# Fitting a helical minibinder to a Motiliproteus dehydrogenase

The site on this dehydrogenase from Motiliproteus posed a problem of mixed chemistry. Its helices presented leucines, isoleucines, prolines and aromatic rings, interspersed with charged side chains and exposed backbone. A binder had to cover the nonpolar surface without stranding polar groups that would otherwise be satisfied by water.

Target sequence: MSQTPAIRTQLLQLFQQSVQALKATGSDEAVEIIEQRFEQVFDAIDQEQEYKHLAQDVLSSLITMHPNLTPMIPRQLLWQLGGSCLHFLSDEEIDQFSREEELH

The starting design was a 64-residue minibinder that met the site with two helices: SEEEEEEEEARKYLEILFSFLYFMMERSVEKIKKAGGEDAEEIIERLRSKFEYIFNYLWKIFFN

The predicted pose of the binder on its target:
């Protein structure tokens, strides 16, 4: 609860940047999809409903559908939305992913 | 050096990003298992392959 205004601000900034980038590629369908997904999150926040699951889904879909936009996502937003869940992955698992990429 | 600091920051970002994506993948796998469809294992395998592609793509973005 105490972090919701900061999360909303970061989500709004990401939304605006993502729409701007997608409009530059000329894909109206991608822009419409992104607008609808973020609107669901903002509506949930504004109606004081559970929103973190929706926000997580929006970030995941943004990354999987438009992976080139991933650097726009603030580190703090990823941490806030996945905080306790990031604790679920061990440091060894994270290091393993990094080593496998170097070997390949 | 500046190159070492940039690589360290990229690695820290990727650690958080991959942890987030791995969590989202596993949550989706759990949802598919709970739905209990006949095609659950095939759907899960396709989902894991998609995320593996995304992990590799993101690695290249941050490290060339």
């Amino acid at each position: 609860m105490s972090q919701t205004p900061a999360i909303r601000t970061q989500l709004l900034q990401l939304f605006q940047q993502s729409v701007q980038a997608l409009k530059a590629t000329g894909s109206d369908e991608a822009v419409e999809i992104i607008e609808q997904r973020f609107e669901q999150v903002f509506d949930a926040i504004d109606q004081e409903q559970e929103y973190k699951h929706l926000a997580q889904d929006v970030l995941s879909s943004l990354i999987t559908m438009h992976p080139n936009l991933t650097p726009m996502i603030p580190r703090q937003l990823l941490w806030q939305l996945g905080g306790s869940c990031l604790h679920f992955l061990s440091d060894e698992e994270i290091d393993q992913f990094s080593r496998e990429e170097e070997l390949h | 050096s500046e190159e070492e600091e940039e690589e360290e920051e990229a690695r820290k970002y990727l650690e958080i990003l991959f942890s987030f994506l791995y969590f989202m993948m596993e949550r989706s796998v759990e949802k598919i298992k709970k739905a209990g469809g006949e095609d659950a294992e095939e759907i899960i395998e396709r989902l894991r392959s998609k995320f593996e592609y995304i992990f590799n793509y993101l690695w290249k973005i941050f490290f060339n």

All structures and outcomes here came from computation, and none was measured in the laboratory. Each step edited the parent, meaning the best design up to that point, and was judged against it.

## Step 1: I16Y/N56W

In the binder's first helix, I16 lay against target R75 and L78, while N56 in the second helix only grazed target E101. With both replaced by aromatic residues, predicted binding was far weaker, and the edits were dropped. The variant could not be placed on the target with confidence. A tyrosine ring may have been too bulky for the space beside L78, although the tryptophan could also have been responsible.

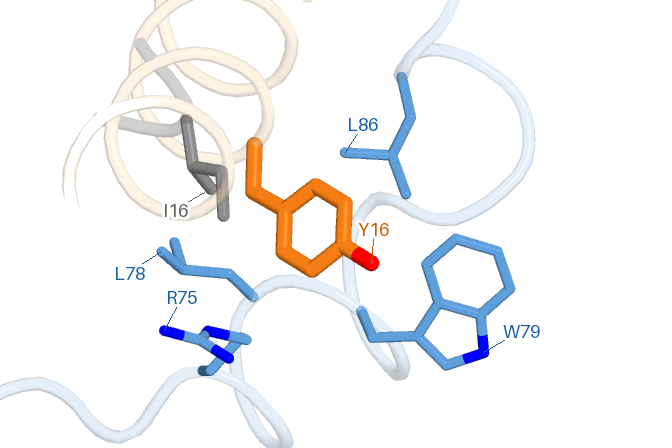
The I16Y edit near target R75, L78, W79 and L86, with the old side chain in gray, the new one in orange and target residues in blue. In every panel, a dashed line is a polar contact in that particular model; the description keeps to bonds found in a majority of the models.

## Step 2: L17I/F62Q

Binder L17 touched target T70 and L78, and F62, near the end of the second helix, rested on target P71. This pair also gave much weaker predicted binding and was discarded. No reliable complex emerged. Isoleucine moves the side chain's branch closer to the backbone, and glutamine gives up the ring that covered the proline. Either could have spoiled the fit, and the step did not separate them.

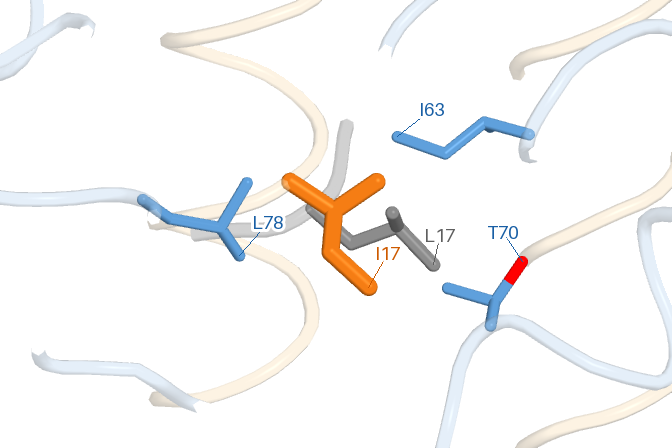
The L17I edit beside target I63, T70 and L78.

## Step 3: R27K

Late in the first helix, binder R27 made a hydrogen bond to target Q56 and a salt bridge with D57. Lysine left predicted binding essentially unchanged, so the parent stayed. K27 kept the hydrogen bond but lost the salt bridge. That ion pair apparently contributed little, as is common when water competes for both charges.

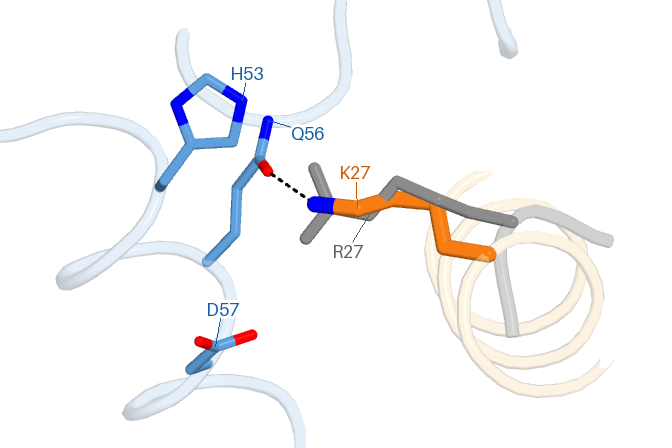
The R27K edit with target H53, Q56 and D57.

## Step 4: F20M

Binder F20, in the middle of the first helix, sat among target Q56, L59, S60, I63 and L78. Predicted binding became far weaker with methionine, and the edit was rejected. There was no trustworthy bound structure to inspect. Since methionine is also hydrophobic, the likely explanation was shape: a thin, flexible chain could not fill this pocket as a flat, rigid ring did.

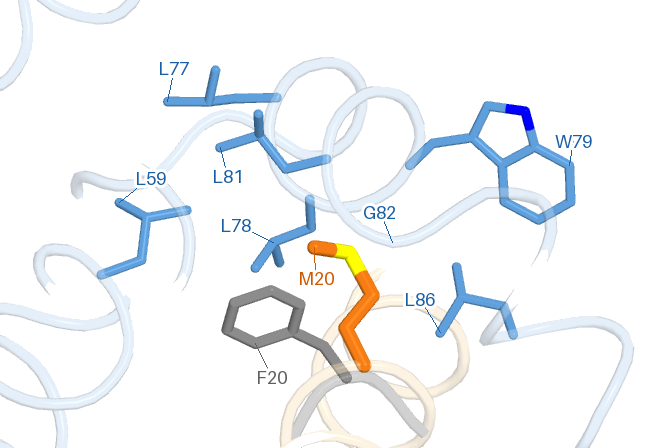
The F20M edit, superposed on the parent's pose, among target L59, L78, W79, L81, G82 and L86.

## Step 5: E9P/W59Y

Near the start of the first helix, binder E9 formed a salt bridge with target R75. In the second helix, W59 leaned on target S98 and E101. Together the edits made no appreciable difference to predicted binding, and neither was kept. P9 only brushed R75, and Y59 had no consistent partner on the target. Unless the two effects offset each other, both of the original contacts were dispensable.

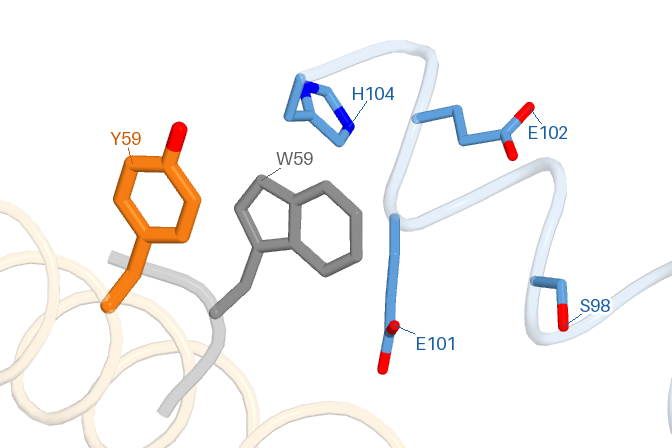
The W59Y edit near target S98, E101, E102 and H104.

## Step 6: K50L

Binder K50, in the second helix, made only glancing contact with target T64. Predicted binding held steady with leucine, and the parent was retained. L50 was just as loosely engaged with T64. Elsewhere, binder F23 picked up target F88 and binder Y57 picked up N68, to no net benefit. Position 50 probably lay too far toward the rim for a hydrophobic side chain to bury much surface.

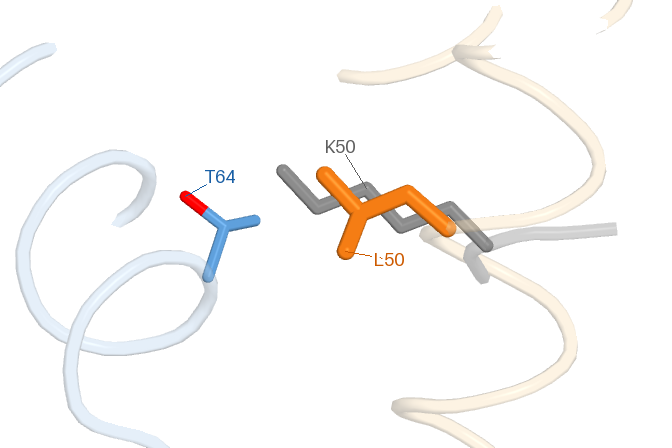
The K50L edit next to target T64.

## Step 7: I54T

One helical turn along, binder I54 contacted target T64 and P67. The threonine variant was predicted to bind about as strongly as the parent and did not replace it. T54 touched I63 instead, while binder K50, F55 and Y57 gained contacts with target T64, F97 and N68, respectively. The second helix seemed able to resettle around a smaller, more polar side chain here.

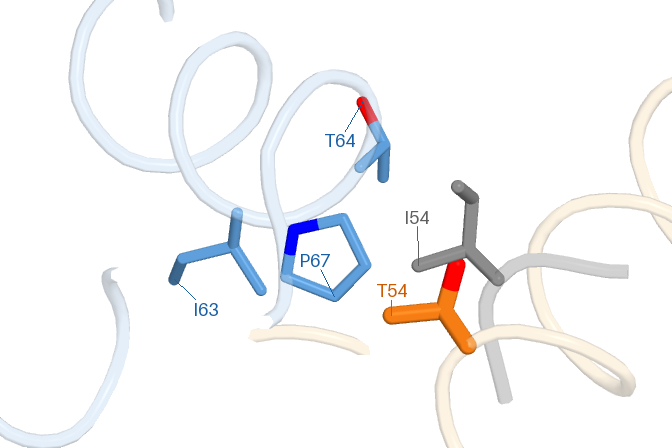
The I54T edit with target I63, T64 and P67.

## Step 8: F23G

Binder F23, in the first helix, pressed against target C85. Removing its side chain made predicted binding stronger, and this variant became the parent. G23 itself only skimmed C85 and F88, but other binder residues gained: K12 reached target F97, Y22 met F88, and S19 formed a hydrogen bond to the backbone of C85.

Glycine usually costs helix stability, so the benefit probably came from the room it made. The phenyl ring may have propped the helix away from the target, and without it the neighbors could settle closer.

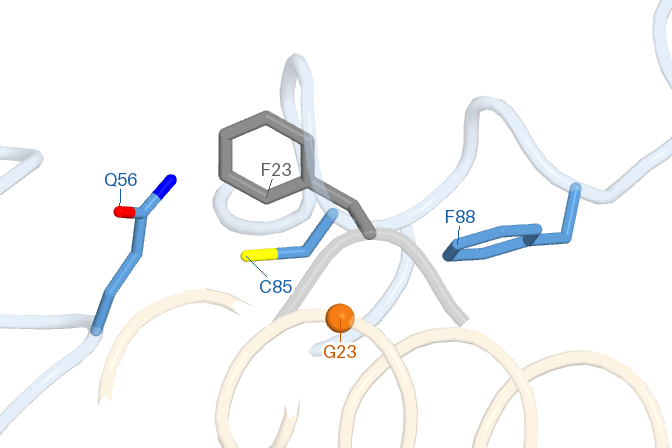
The F23G edit near target Q56, C85 and F88.

## Step 9: E15I

In the new parent, E15 of the binder's first helix sat close to target E93, putting two negative charges together. Isoleucine strengthened predicted binding and was carried forward. I15 lay against target F97, while binder M24 lost its contact with D57. The gain could have come from relieving the repulsion, from adding a nonpolar contact with the ring, or from both.

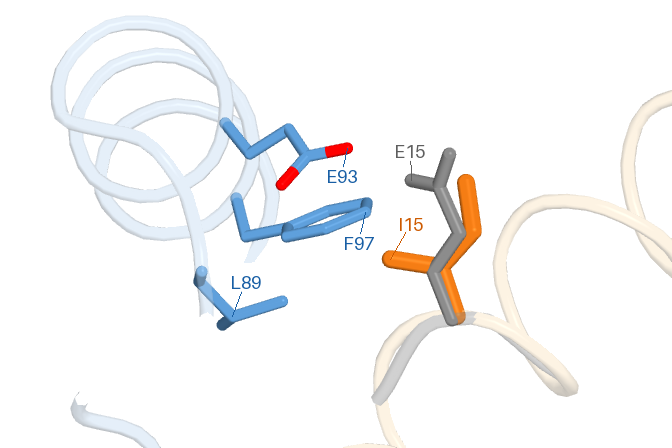
The E15I edit with target L89, E93 and F97.

## Step 10: I16V

Binder I16 was by now surrounded by target R75, L78, W79 and F97. Shortening it to valine gave weaker predicted binding, so isoleucine stayed. V16 still touched R75, L78 and F97 but no longer reached W79, and the hydrogen bond from binder S19 to the C85 backbone disappeared. The missing carbon probably left this pocket underfilled.

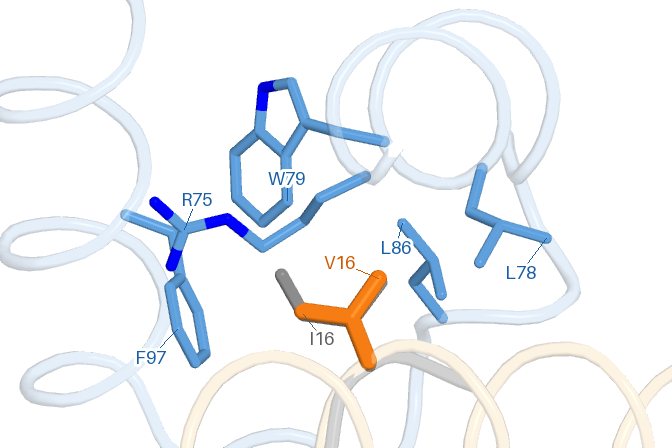
The I16V edit among target R75, L78, W79, L86 and F97.

## Step 11: L58A

From the second helix, binder L58 covered target P67 and T70. With alanine, predicted binding was much weaker, and the edit was abandoned. A58 made no lasting contact with the target, and binder F20 lost its hold on I63. New contacts from binder K50 to T64 and from I61 to P71 did not compensate. The leucine probably both buried its own patch and helped set the position of the first helix.

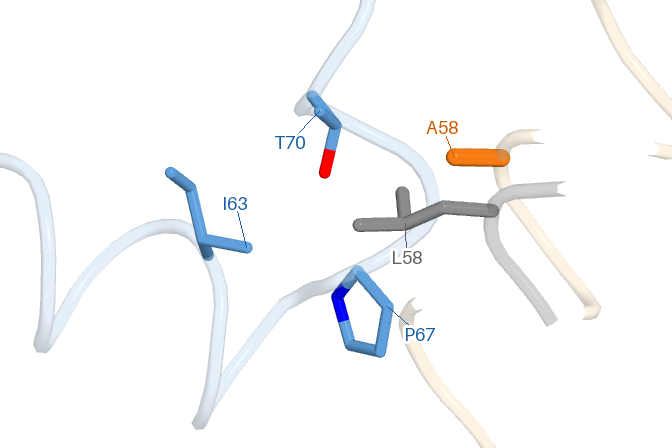
The L58A edit near target I63, P67 and T70.

## Step 12: Y13E/R27W

Binder Y13, in the first helix, hydrogen-bonded to the backbone of target T70 and I73 and nestled against I73, R75 and L78. R27 was hydrogen-bonded to target Q56. The double edit was predicted to bind far more weakly and was not kept. Its placement on the target was too uncertain to interpret.

Y13E was the likelier cause, because glutamate lacks the ring, cannot donate a hydrogen bond when charged, and is costly to bury. Still, tolerance of lysine at position 27 did not guarantee room for tryptophan, so the blame remained unassigned.

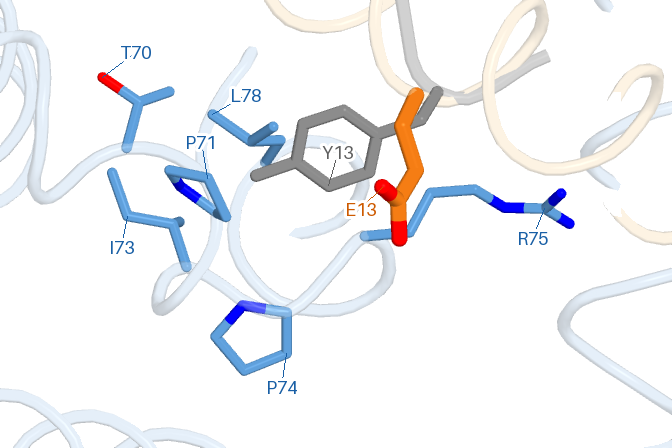
The Y13E edit, superposed on the parent's pose, with target T70, P71, I73, P74, R75 and L78.

## Step 13: F20Y

The pocket around binder F20 now comprised target Q56, L59, S60, I63, L78 and G82. Adding a hydroxyl to the ring made predicted binding far weaker, and phenylalanine remained. Again no dependable complex was obtained. The hydroxyl may have collided with the pocket wall or been buried without a partner. Together with the methionine result, this suggested a pocket closely matched to phenylalanine in both shape and polarity.

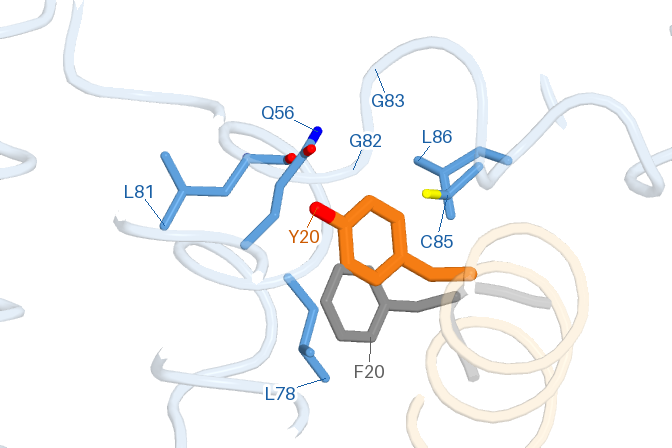
The F20Y edit, superposed on the parent's pose, among target Q56, L78, L81, G82, C85 and L86.

## Step 14: I16M

Binder I16, still in contact with target R75, L78, W79 and F97, was exchanged for methionine. Predicted binding weakened, and the parent stood. M16 reached the same residues, but the hydrogen bond between binder S19 and the C85 backbone was lost. Reaching those neighbors was evidently not enough. Isoleucine's compact, branched shape may have seated the helix better than either a shorter or a more flexible chain.

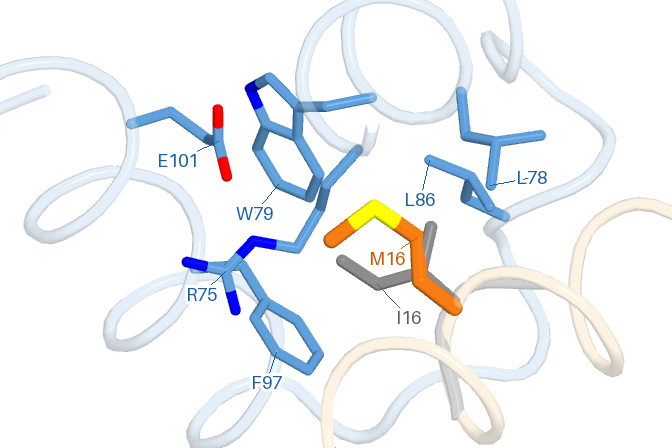
The I16M edit with target R75, L78, W79, L86, F97 and E101.

## Step 15: I15A/F51Y

Binder I15 rested on target F97, and F51 in the second helix lay against target T64. The pair gave stronger predicted binding and became the parent. A15 still touched F97 and Y51 still touched T64, so the contacts did not explain the gain. Alanine favors helices, and a tyrosine hydroxyl can suit a partly exposed edge, but neither edit was tested alone. Position 15 did not appear to need a large side chain, which suggested that removing the charge had mattered in step 9.

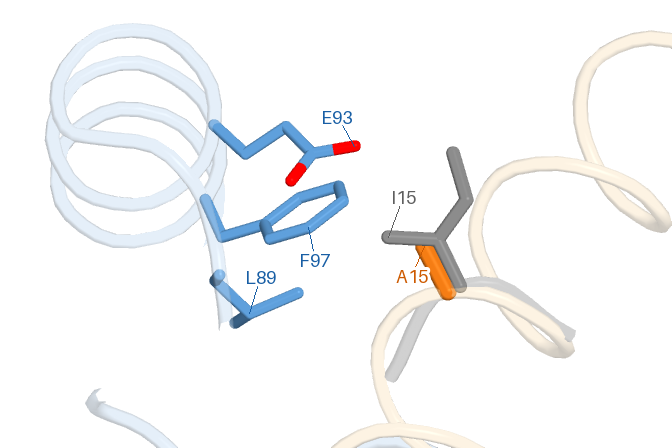
The I15A edit near target L89, E93 and F97.

## Step 16: I16V/S28Q

Binder I16 retained its contacts with target R75, L78, W79 and F97, whereas S28, farther along the first helix, had no regular target partner. Predicted binding was weaker for this pair, which was set aside. Q28 found no partner either, and this time V16 kept all of the isoleucine's neighbors, including W79. Given step 10, valine was the probable cause, perhaps through looser packing against the same residues.

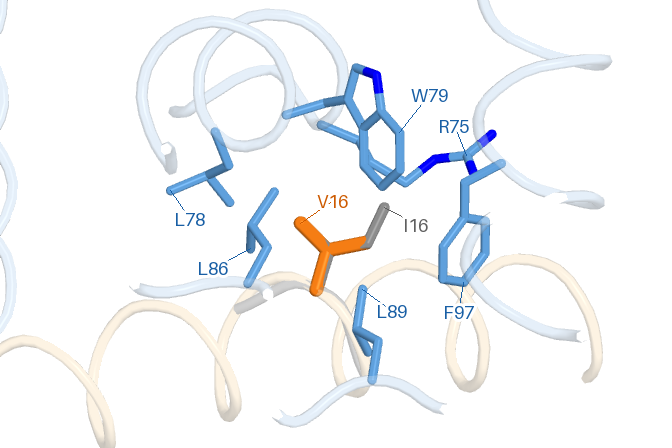
The I16V edit with target R75, L78, W79, L86, L89 and F97.

## Step 17: I16V/E26K

The same edit at binder I16, in its pocket of target R75, L78, W79 and F97, was combined with a charge reversal at E26, which only grazed target F88. The result was much weaker predicted binding, and the parent was kept. V16 lost F97, and binder K12 lost both its contact with F97 and its salt bridge with E100. K26 remained marginal to F88. The drop exceeded those of the other valine variants, so the lysine may have added to it, though its own contacts did not show how.

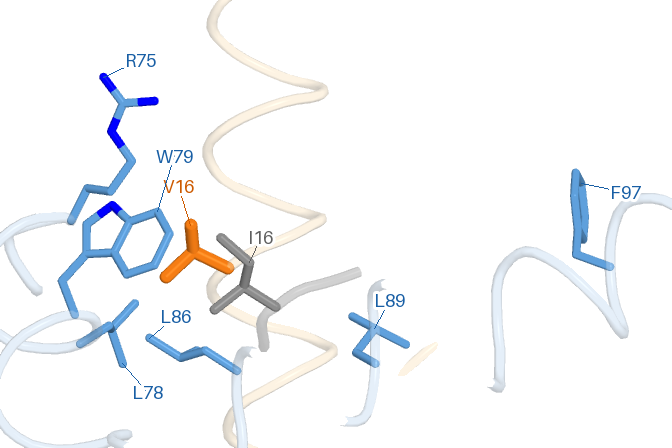
The I16V edit among target R75, L78, W79, L86, L89 and F97.

## The final design

The best design came from step 15 and differed from the start by E15A/F23G/F51Y. Its predicted binding was far stronger than the starting design's, and its interface was modelled with confidence.

Final sequence: SEEEEEEEEARKYLAILFSFLYGMMERSVEKIKKAGGEDAEEIIERLRSKYEYIFNYLWKIFFN

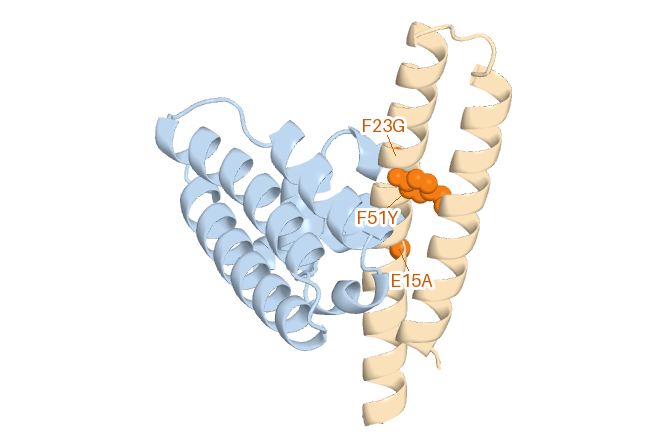
The whole final complex, with the target in pale blue, the binder in pale orange and the side chains that differ from the start as orange spheres.

## What this target wants

The predictions favored a closely fitted hydrophobic core. On the binder's first helix, that meant phenylalanine at position 20, in the pocket around target L59, I63 and L78, and isoleucine at 16, against R75, L78, W79 and F97. On the second, it meant leucine at 58, over P67 and T70. Binder Y13, with its hydrogen bonds to the target backbone, and the nonpolar L17 and F62 also looked worth keeping, although each was changed only as part of a pair.

Around that core, the predictions favored clearance and compatible charge. Glycine at binder position 23 left room near target C85, and an uncharged residue at 15 suited the neighborhood of E93 and F97. Tyrosine at 51 was favored in combination with alanine at 15. Binder positions 9, 27, 50, 54 and 59 tolerated the edits that left predicted binding unchanged, and the salt bridges to target R75 and D57 seemed optional. The features to avoid were a bulky ring at 23, a negative charge at 15, truncation at 58, and even conservative replacements at 16 and 20.